Designing a minibinder against Fasciola hepatica fatty acid-binding protein type 3

The chemical problem at this site is a mixed surface. On fatty acid-binding protein type 3 from the liver fluke Fasciola hepatica, a helical region and a neighbouring loop place hydrophobic side chains beside charges and hydroxyl groups. A binder gains by covering nonpolar surface, but pays for each polar group it takes out of water and leaves without a partner.

Target sequence: MANFVGSWKLEQSENMDAVLQKLGINVIKRKLITSSKPEITFTLEGNKMTMKTVSALKTTVISFTFGEEFKEETADGRTVMTTFTKDSDSKISQVQKCPENTTHVVREVTGGKMIATVTVGDVKAVNNYHKV

Starting binder, 72 residues: SNEYERPFNSIVRNEDIPDPDWRELVKAFREAFSERDYELASLLVEAMAMNAKTPLERRVAREFRKLVEKAQ

Structure prediction before any mutation:
């Protein structure tokens, strides 16, 4: 988990508008979200991870323990039940569940890069971050 | 409507924007600007610029950015 600790700036995003459309997010919110360049900061204290996401549009902060479900208010305006799972020291998975859909986010760190892959049904987006 | 001409129509009319998604951005920008919500208007015009695909759209985004800059 220490490999995630630090700050990560969005470098490039592919197909995120299609994912947001699949989630039923209106066109204005989708364009605002996909035009933002967020910075994500992970901090770890014991077994509790905090993920802070800062953009011109919005700042969100979530704190979680791996394997423990919690209620998340997403940046795009959904209320979901979320679980983070530790796949390895360099790979974590997030599942966001609500009655209408399920979103999977897989984050993998390699060599100062973090790739976040977002999947809803058969629609996939890829977001590339670099460590700052 | 010539009594209450808006600054936006001298740049573009909504019906002249062919892309419906981009047109919705323009509509949202006009509403935010008219309500003097310049923080939101600034976010919207940057979204317009990032999603502009034609010379018309790029020109409109540049002109709307000027409107926001002057108003602040």
């Amino acid at each position: 988990m220490a490999n995630f600790v630090g700050s990560w700036k969005l470098e490039q995003s592919e197909n995120m508008d299609a994912v947001l459309q699949k989630l039923g997010i209106n066109v204005i919110k989708r364009k605002l979200i996909t035009s933002s360049k967020p910075e994500i900061t992970f901090t770890l204290e014991g077994n509790k991870m905090t993920m802070k996401t800062v953009s011109a549009l919005k700042t969100t902060v979530i704190s979680f323990t791996f394997g423990e479900e919690f209620k998340e208010e997403t940046a795009d305006g959904r209320t979901v039940m979320t679980t983070f799972t530790k796949d390895s020291d360099s790979k974590i998975s997030q599942v966001q569940k609500c009655p209408e859909n399920t979103t999977h986010v897989v984050r993998e760190v390699t060599g100062g890069k973090m790739i976040a892959t977002v999947t809803v049904g058969d629609v996939k987006a890829v977001n590339n971050y670099h460590k700052v | 409507s010539n009594e209450y001409e808006r600054p936006f129509n001298s740049i573009v009319r909504n019906e002249d924007i062919p892309d419906p998604d981009w047109r919705e951005l323009v509509k949202a920008f006009r509403e935010a600007f008219s309500e003097r919500d310049y923080e939101l208007a600034s976010l919207l015009v940057e979204a317009m610029a990032m999603n502009a695909k034609t010379p018309l759209e790029r020109r409109v985004a540049r002109e709307f950015r000027k409107l926001v800059e002057k108003a602040q």

All structures and outcomes here come from computation rather than experiment. Each trial alters the parent sequence, meaning the best design so far, and is compared with it.

Trial 1. The substitution D21→E lengthens an aspartate in binder helix 2 that rests against target V27. I'd call it a winner by a wide margin for predicted binding, and it enters the parent sequence. E21 keeps the V27 contact and forms salt bridges with target R30 and K31. The extra methylene probably brings the carboxylate within reach of both, outweighing its closeness to the like charge of target D17 and the loss of a hydrogen bond between binder N51 and target S35.

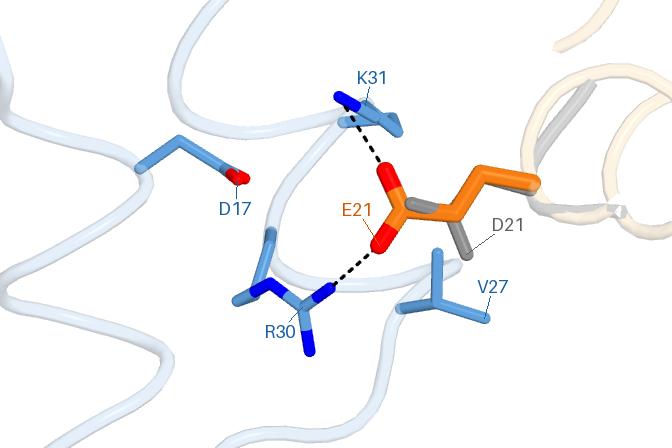
D21→E, with the old side chain gray, the new one orange, and target D17, V27, R30 and K31 blue. Each close-up shows one of several predicted models, with close polar atoms joined by dashes; the text follows the consensus of the predictions, so the two can differ.

Trial 2. L25→D replaces a helix 2 leucine lying against target K31. Put simply, the binder is predicted to stick far less tightly, so the parent stands. No reliable bound arrangement emerges. Although lysine ends in a positive charge, its stem is hydrocarbon, which leucine likely covers better than a short, charged aspartate can.

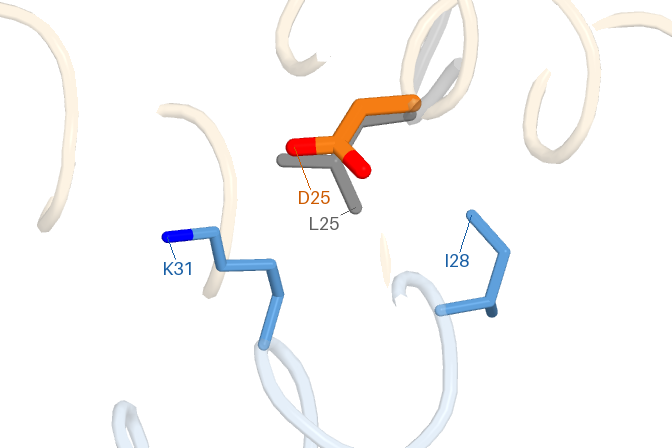
L25→D overlaid on the parent's pose, near target I28 and K31.

Trial 3. L43→F changes a helix 3 leucine that contacts A56 and L57 in the target's loop. Beside its parent, this variant is much the weaker predicted binder and is dropped. Its placement on the target is uncertain, perhaps because a rigid ring cannot fit the space that leucine fills.

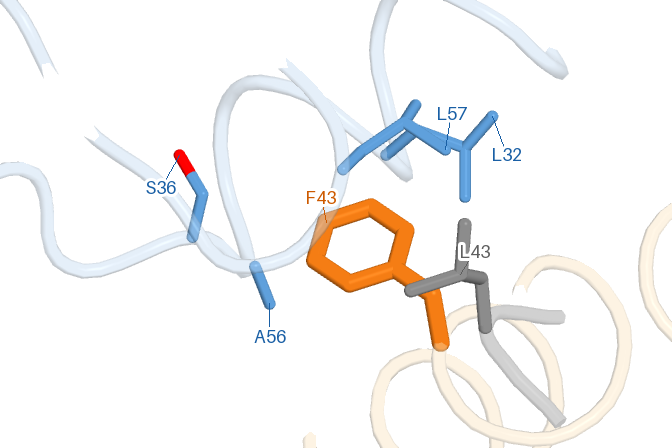
L43→F among target L32, S36, A56 and L57.

Trial 4. E21→R reverses the charge paired with target R30 and K31, while L44→K replaces a helix 3 leucine touching target L32. Swapping in both is expected to leave a far weaker binder, and neither is kept. No dependable complex is modelled. Charge repulsion and the loss of a hydrophobic contact are both plausible causes.

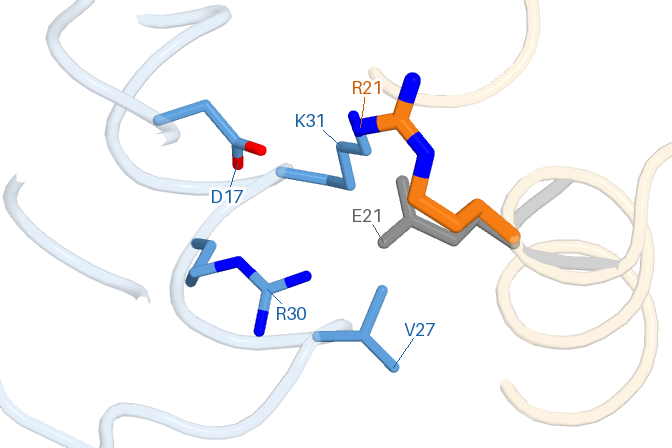
E21→R superimposed on the parent's pose, with target D17, V27, R30 and K31.

Trial 5. E21→R, at the same salt-bridging position, now comes with L40→V, at a helix 3 leucine that only grazes target L32. I'd call this pair a heavy loser for predicted binding, leaving the parent unchanged. Again no bound structure can be trusted. Suspicion falls on the shared arginine, though neither trial tests it alone.

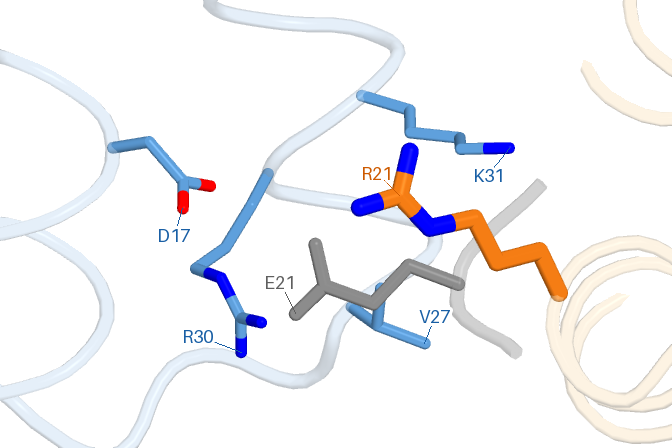
E21→R beside target D17, V27, R30 and K31.

Trial 6. A28→W puts tryptophan where a helix 2 alanine meets target I28. Put simply, this makes the modelled binder hold on much less tightly, and alanine stays. The variant finds no convincing fit, suggesting that the helices approach too closely here to admit an indole ring.

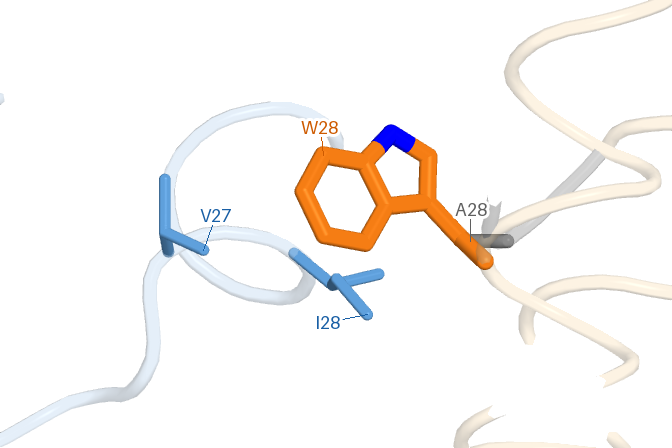
A28→W with target V27 and I28.

Trial 7. E21→F exchanges the glutamate contacting target V27, R30 and K31 for an aromatic residue. Built from the parent sequence, this variant is computed to be by far the weaker binder and is set aside. Its contacts are unresolved. Phenylalanine could in principle cover valine but cannot form salt bridges, which probably matter more here.

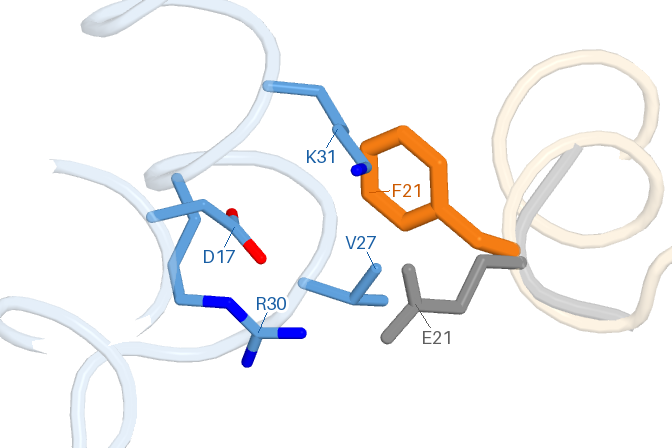
E21→F laid onto the parent's pose, near target D17, V27, R30 and K31.

Trial 8. M50→Y and N51→Q alter neighbours in helix 3, where M50 leans on target S35 and N51 just brushes target K31 and S35. Swapping them in leaves a much weaker predicted binder, so the parent remains. Y50 still touches S35, and Q51 contacts K31 and hydrogen bonds to target T34 and S35, but binder L43 loses target L57. The larger residues may shift the helix away from the loop. New hydrogen bonds do not guarantee a better interface.

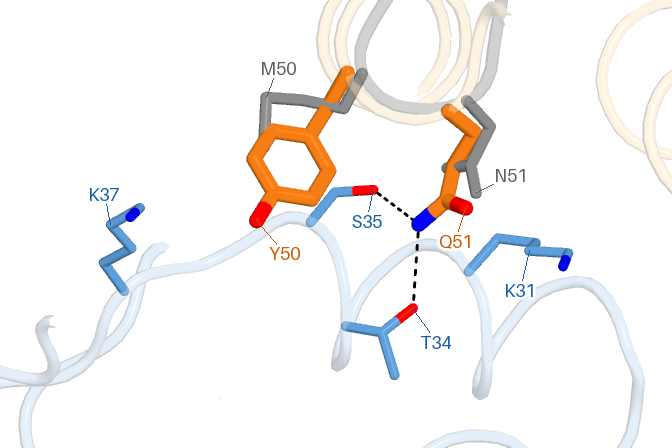
M50→Y and N51→Q with target K31, T34, S35 and K37.

Trial 9. E21→D shortens the partner of target R30 and K31, and L25→I reshapes the leucine against K31. I'd call the combination a loser by a large margin for expected binding, and it is discarded. It has no well-defined placement. Undoing the first substitution presumably sacrifices reach, and isoleucine, which branches close to the backbone, may add a cost of its own.

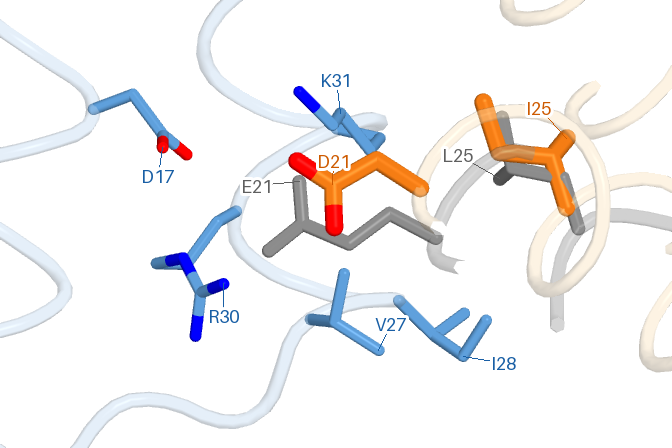
E21→D and L25→I beside target D17, V27, I28, R30 and K31.

Trial 10. M50→H replaces the helix 3 methionine resting on target S35. Put simply, the binder is predicted to stick more tightly, and this becomes the parent sequence. H50 retains the S35 contact and hydrogen bonds to the backbone of target T34. A compact polar ring seems to suit this polar patch.

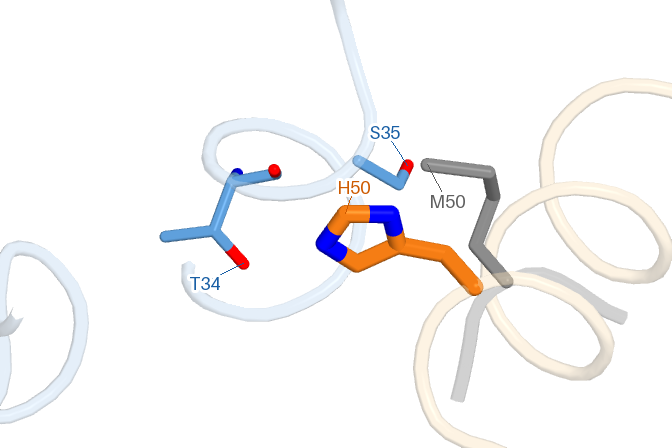
M50→H with target T34 and S35.

Trial 11. E21→Y replaces the glutamate that lies against target V27 and K31 and pairs with R30 and K31. Compared with the new parent, the variant is a far weaker binder in the prediction, so E21 stays. No credible complex results. A neutral hydroxyl on a bulky ring apparently cannot stand in for the carboxylate.

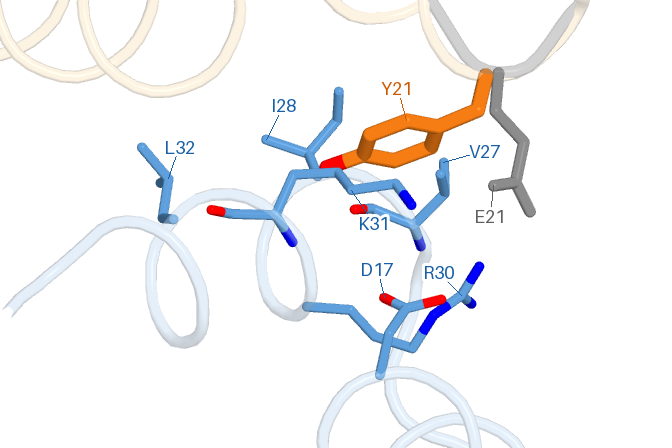
E21→Y overlaid on the parent's pose, with target D17, V27, I28, R30, K31 and L32.

Trial 12. M48→L changes a helix 3 residue with no persistent target contact. Swapping it in is expected to leave about an equally good binder, and the parent keeps methionine. Leucine also makes no lasting contact, which probably explains why the exchange matters so little.

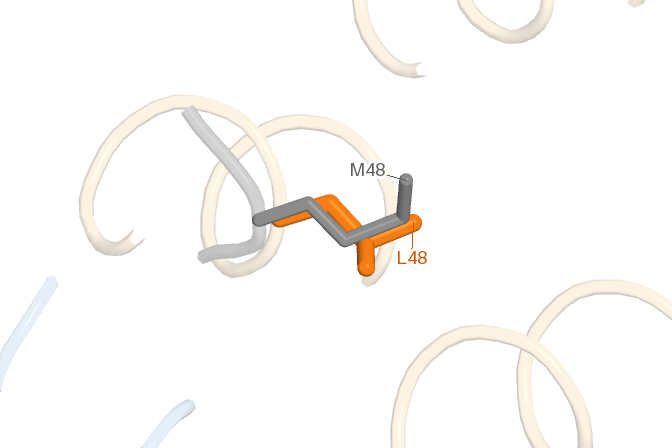
M48→L, with no target residue close enough to draw.

Trial 13. E39→R and E46→V replace two helix 3 glutamates, the first without a stable target contact and the second skimming target S35. I'd call the pair a winner for predicted binding, and both are carried forward. R39 hydrogen bonds to the backbone of target A56 and L57, while V46 still only skims S35. The new hold on the loop is an attractive explanation, but neither substitution is tested separately.

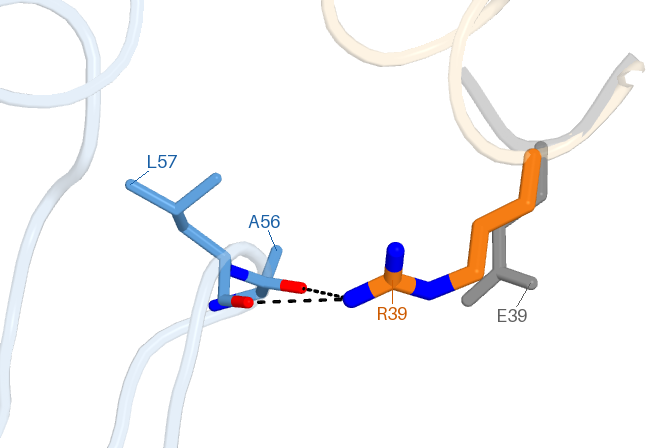
E39→R beside target A56 and L57.

Trial 14. L25→P changes the helix 2 leucine now touching target I28 and K31, and L43→I changes the helix 3 leucine against target A56 and L57. Put simply, the predicted grip becomes far looser, and both leucines are retained. The binder cannot be placed reliably. Proline may disrupt its helix and isoleucine may fit the loop poorly, but their shares cannot be separated.

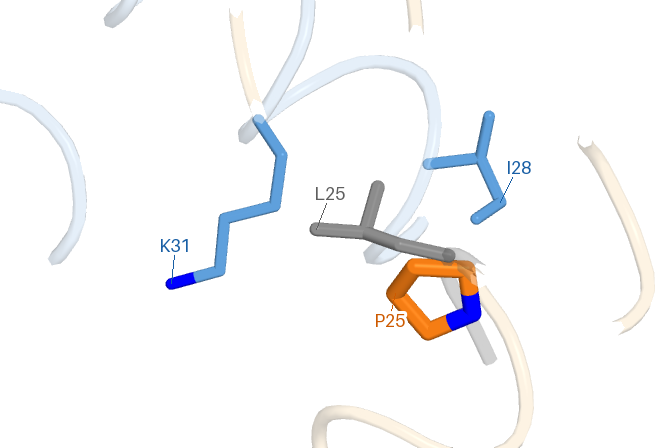
L25→P superimposed on the parent's pose, with target I28 and K31.

Trial 15. A47→E introduces an acid where a helix 3 alanine sits against target K31. Of parent and variant, the variant is modelled as much the weaker binder and is not kept. No trustworthy bound structure appears. Despite the nearby positive charge, there is probably too little room to accommodate and solvate glutamate.

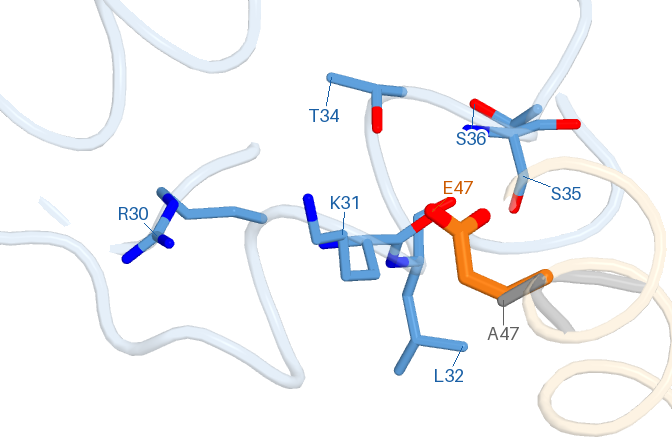
A47→E laid onto the parent's pose, near target R30, K31, L32, T34, S35 and S36.

Trial 16. E21→K reverses the charge that lies near target D17 and bridges to target R30 and K31. Swapping it in leaves a far weaker predicted binder, and the parent stands. The variant has no clear binding position. Repulsion from the two basic residues likely outweighs any attraction to D17.

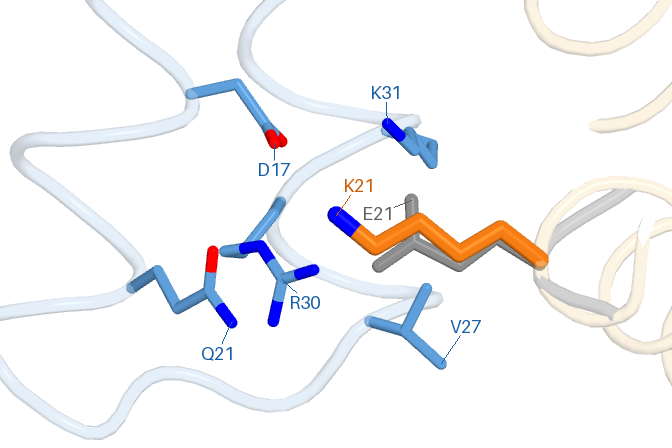
E21→K overlaid on the parent's pose, with target D17, Q21, V27, R30 and K31.

The best design overall comes from trial 13 and carries D21→E, E39→R, E46→V and M50→H. It ranks far above the starting binder, and its interface is predicted with confidence.

Final sequence: SNEYERPFNSIVRNEDIPDPEWRELVKAFREAFSERDYRLASLLVVAMAHNAKTPLERRVAREFRKLVEKAQ

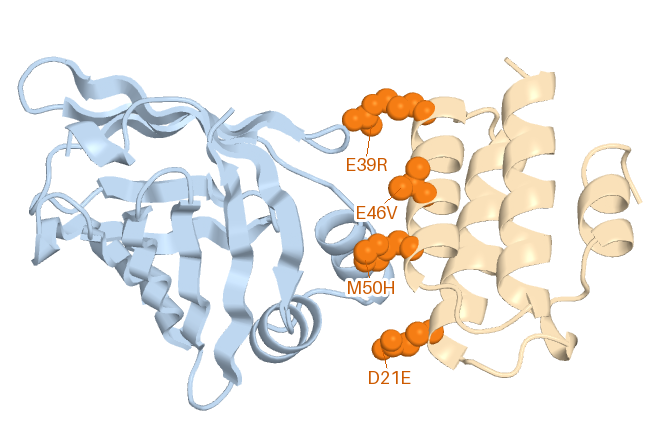
The whole final complex, with the target pale blue, the binder pale orange, and side chains that differ from the start as orange spheres.

What does this target want from a binder? In helix 2, the predictions favor glutamate at position 21, with the charge and length to reach target R30 and K31. Beside it, binder E24 rests on target V27. They also favor a closely fitted nonpolar core across both helices: leucines at binder positions 25 (against target I28 and K31), 43 (A56 and L57) and 44 (L32), and small alanines at 28 (I28) and 47 (K31). The case for L44 rests on its contact and one paired trial.

At the edges, the predictions favor histidine at binder position 50 against target S35, although its hydrogen bond to T34 is not evident in the final complex. They also favor arginine at 39, reaching the target's loop backbone, in combination with valine at 46. They argue against short, aromatic or positive residues at 21, aspartate or proline at 25, large rings at 28 or 43, and glutamate at 47. An acid near this target's basic residues appears to help only where it has both the room and the reach.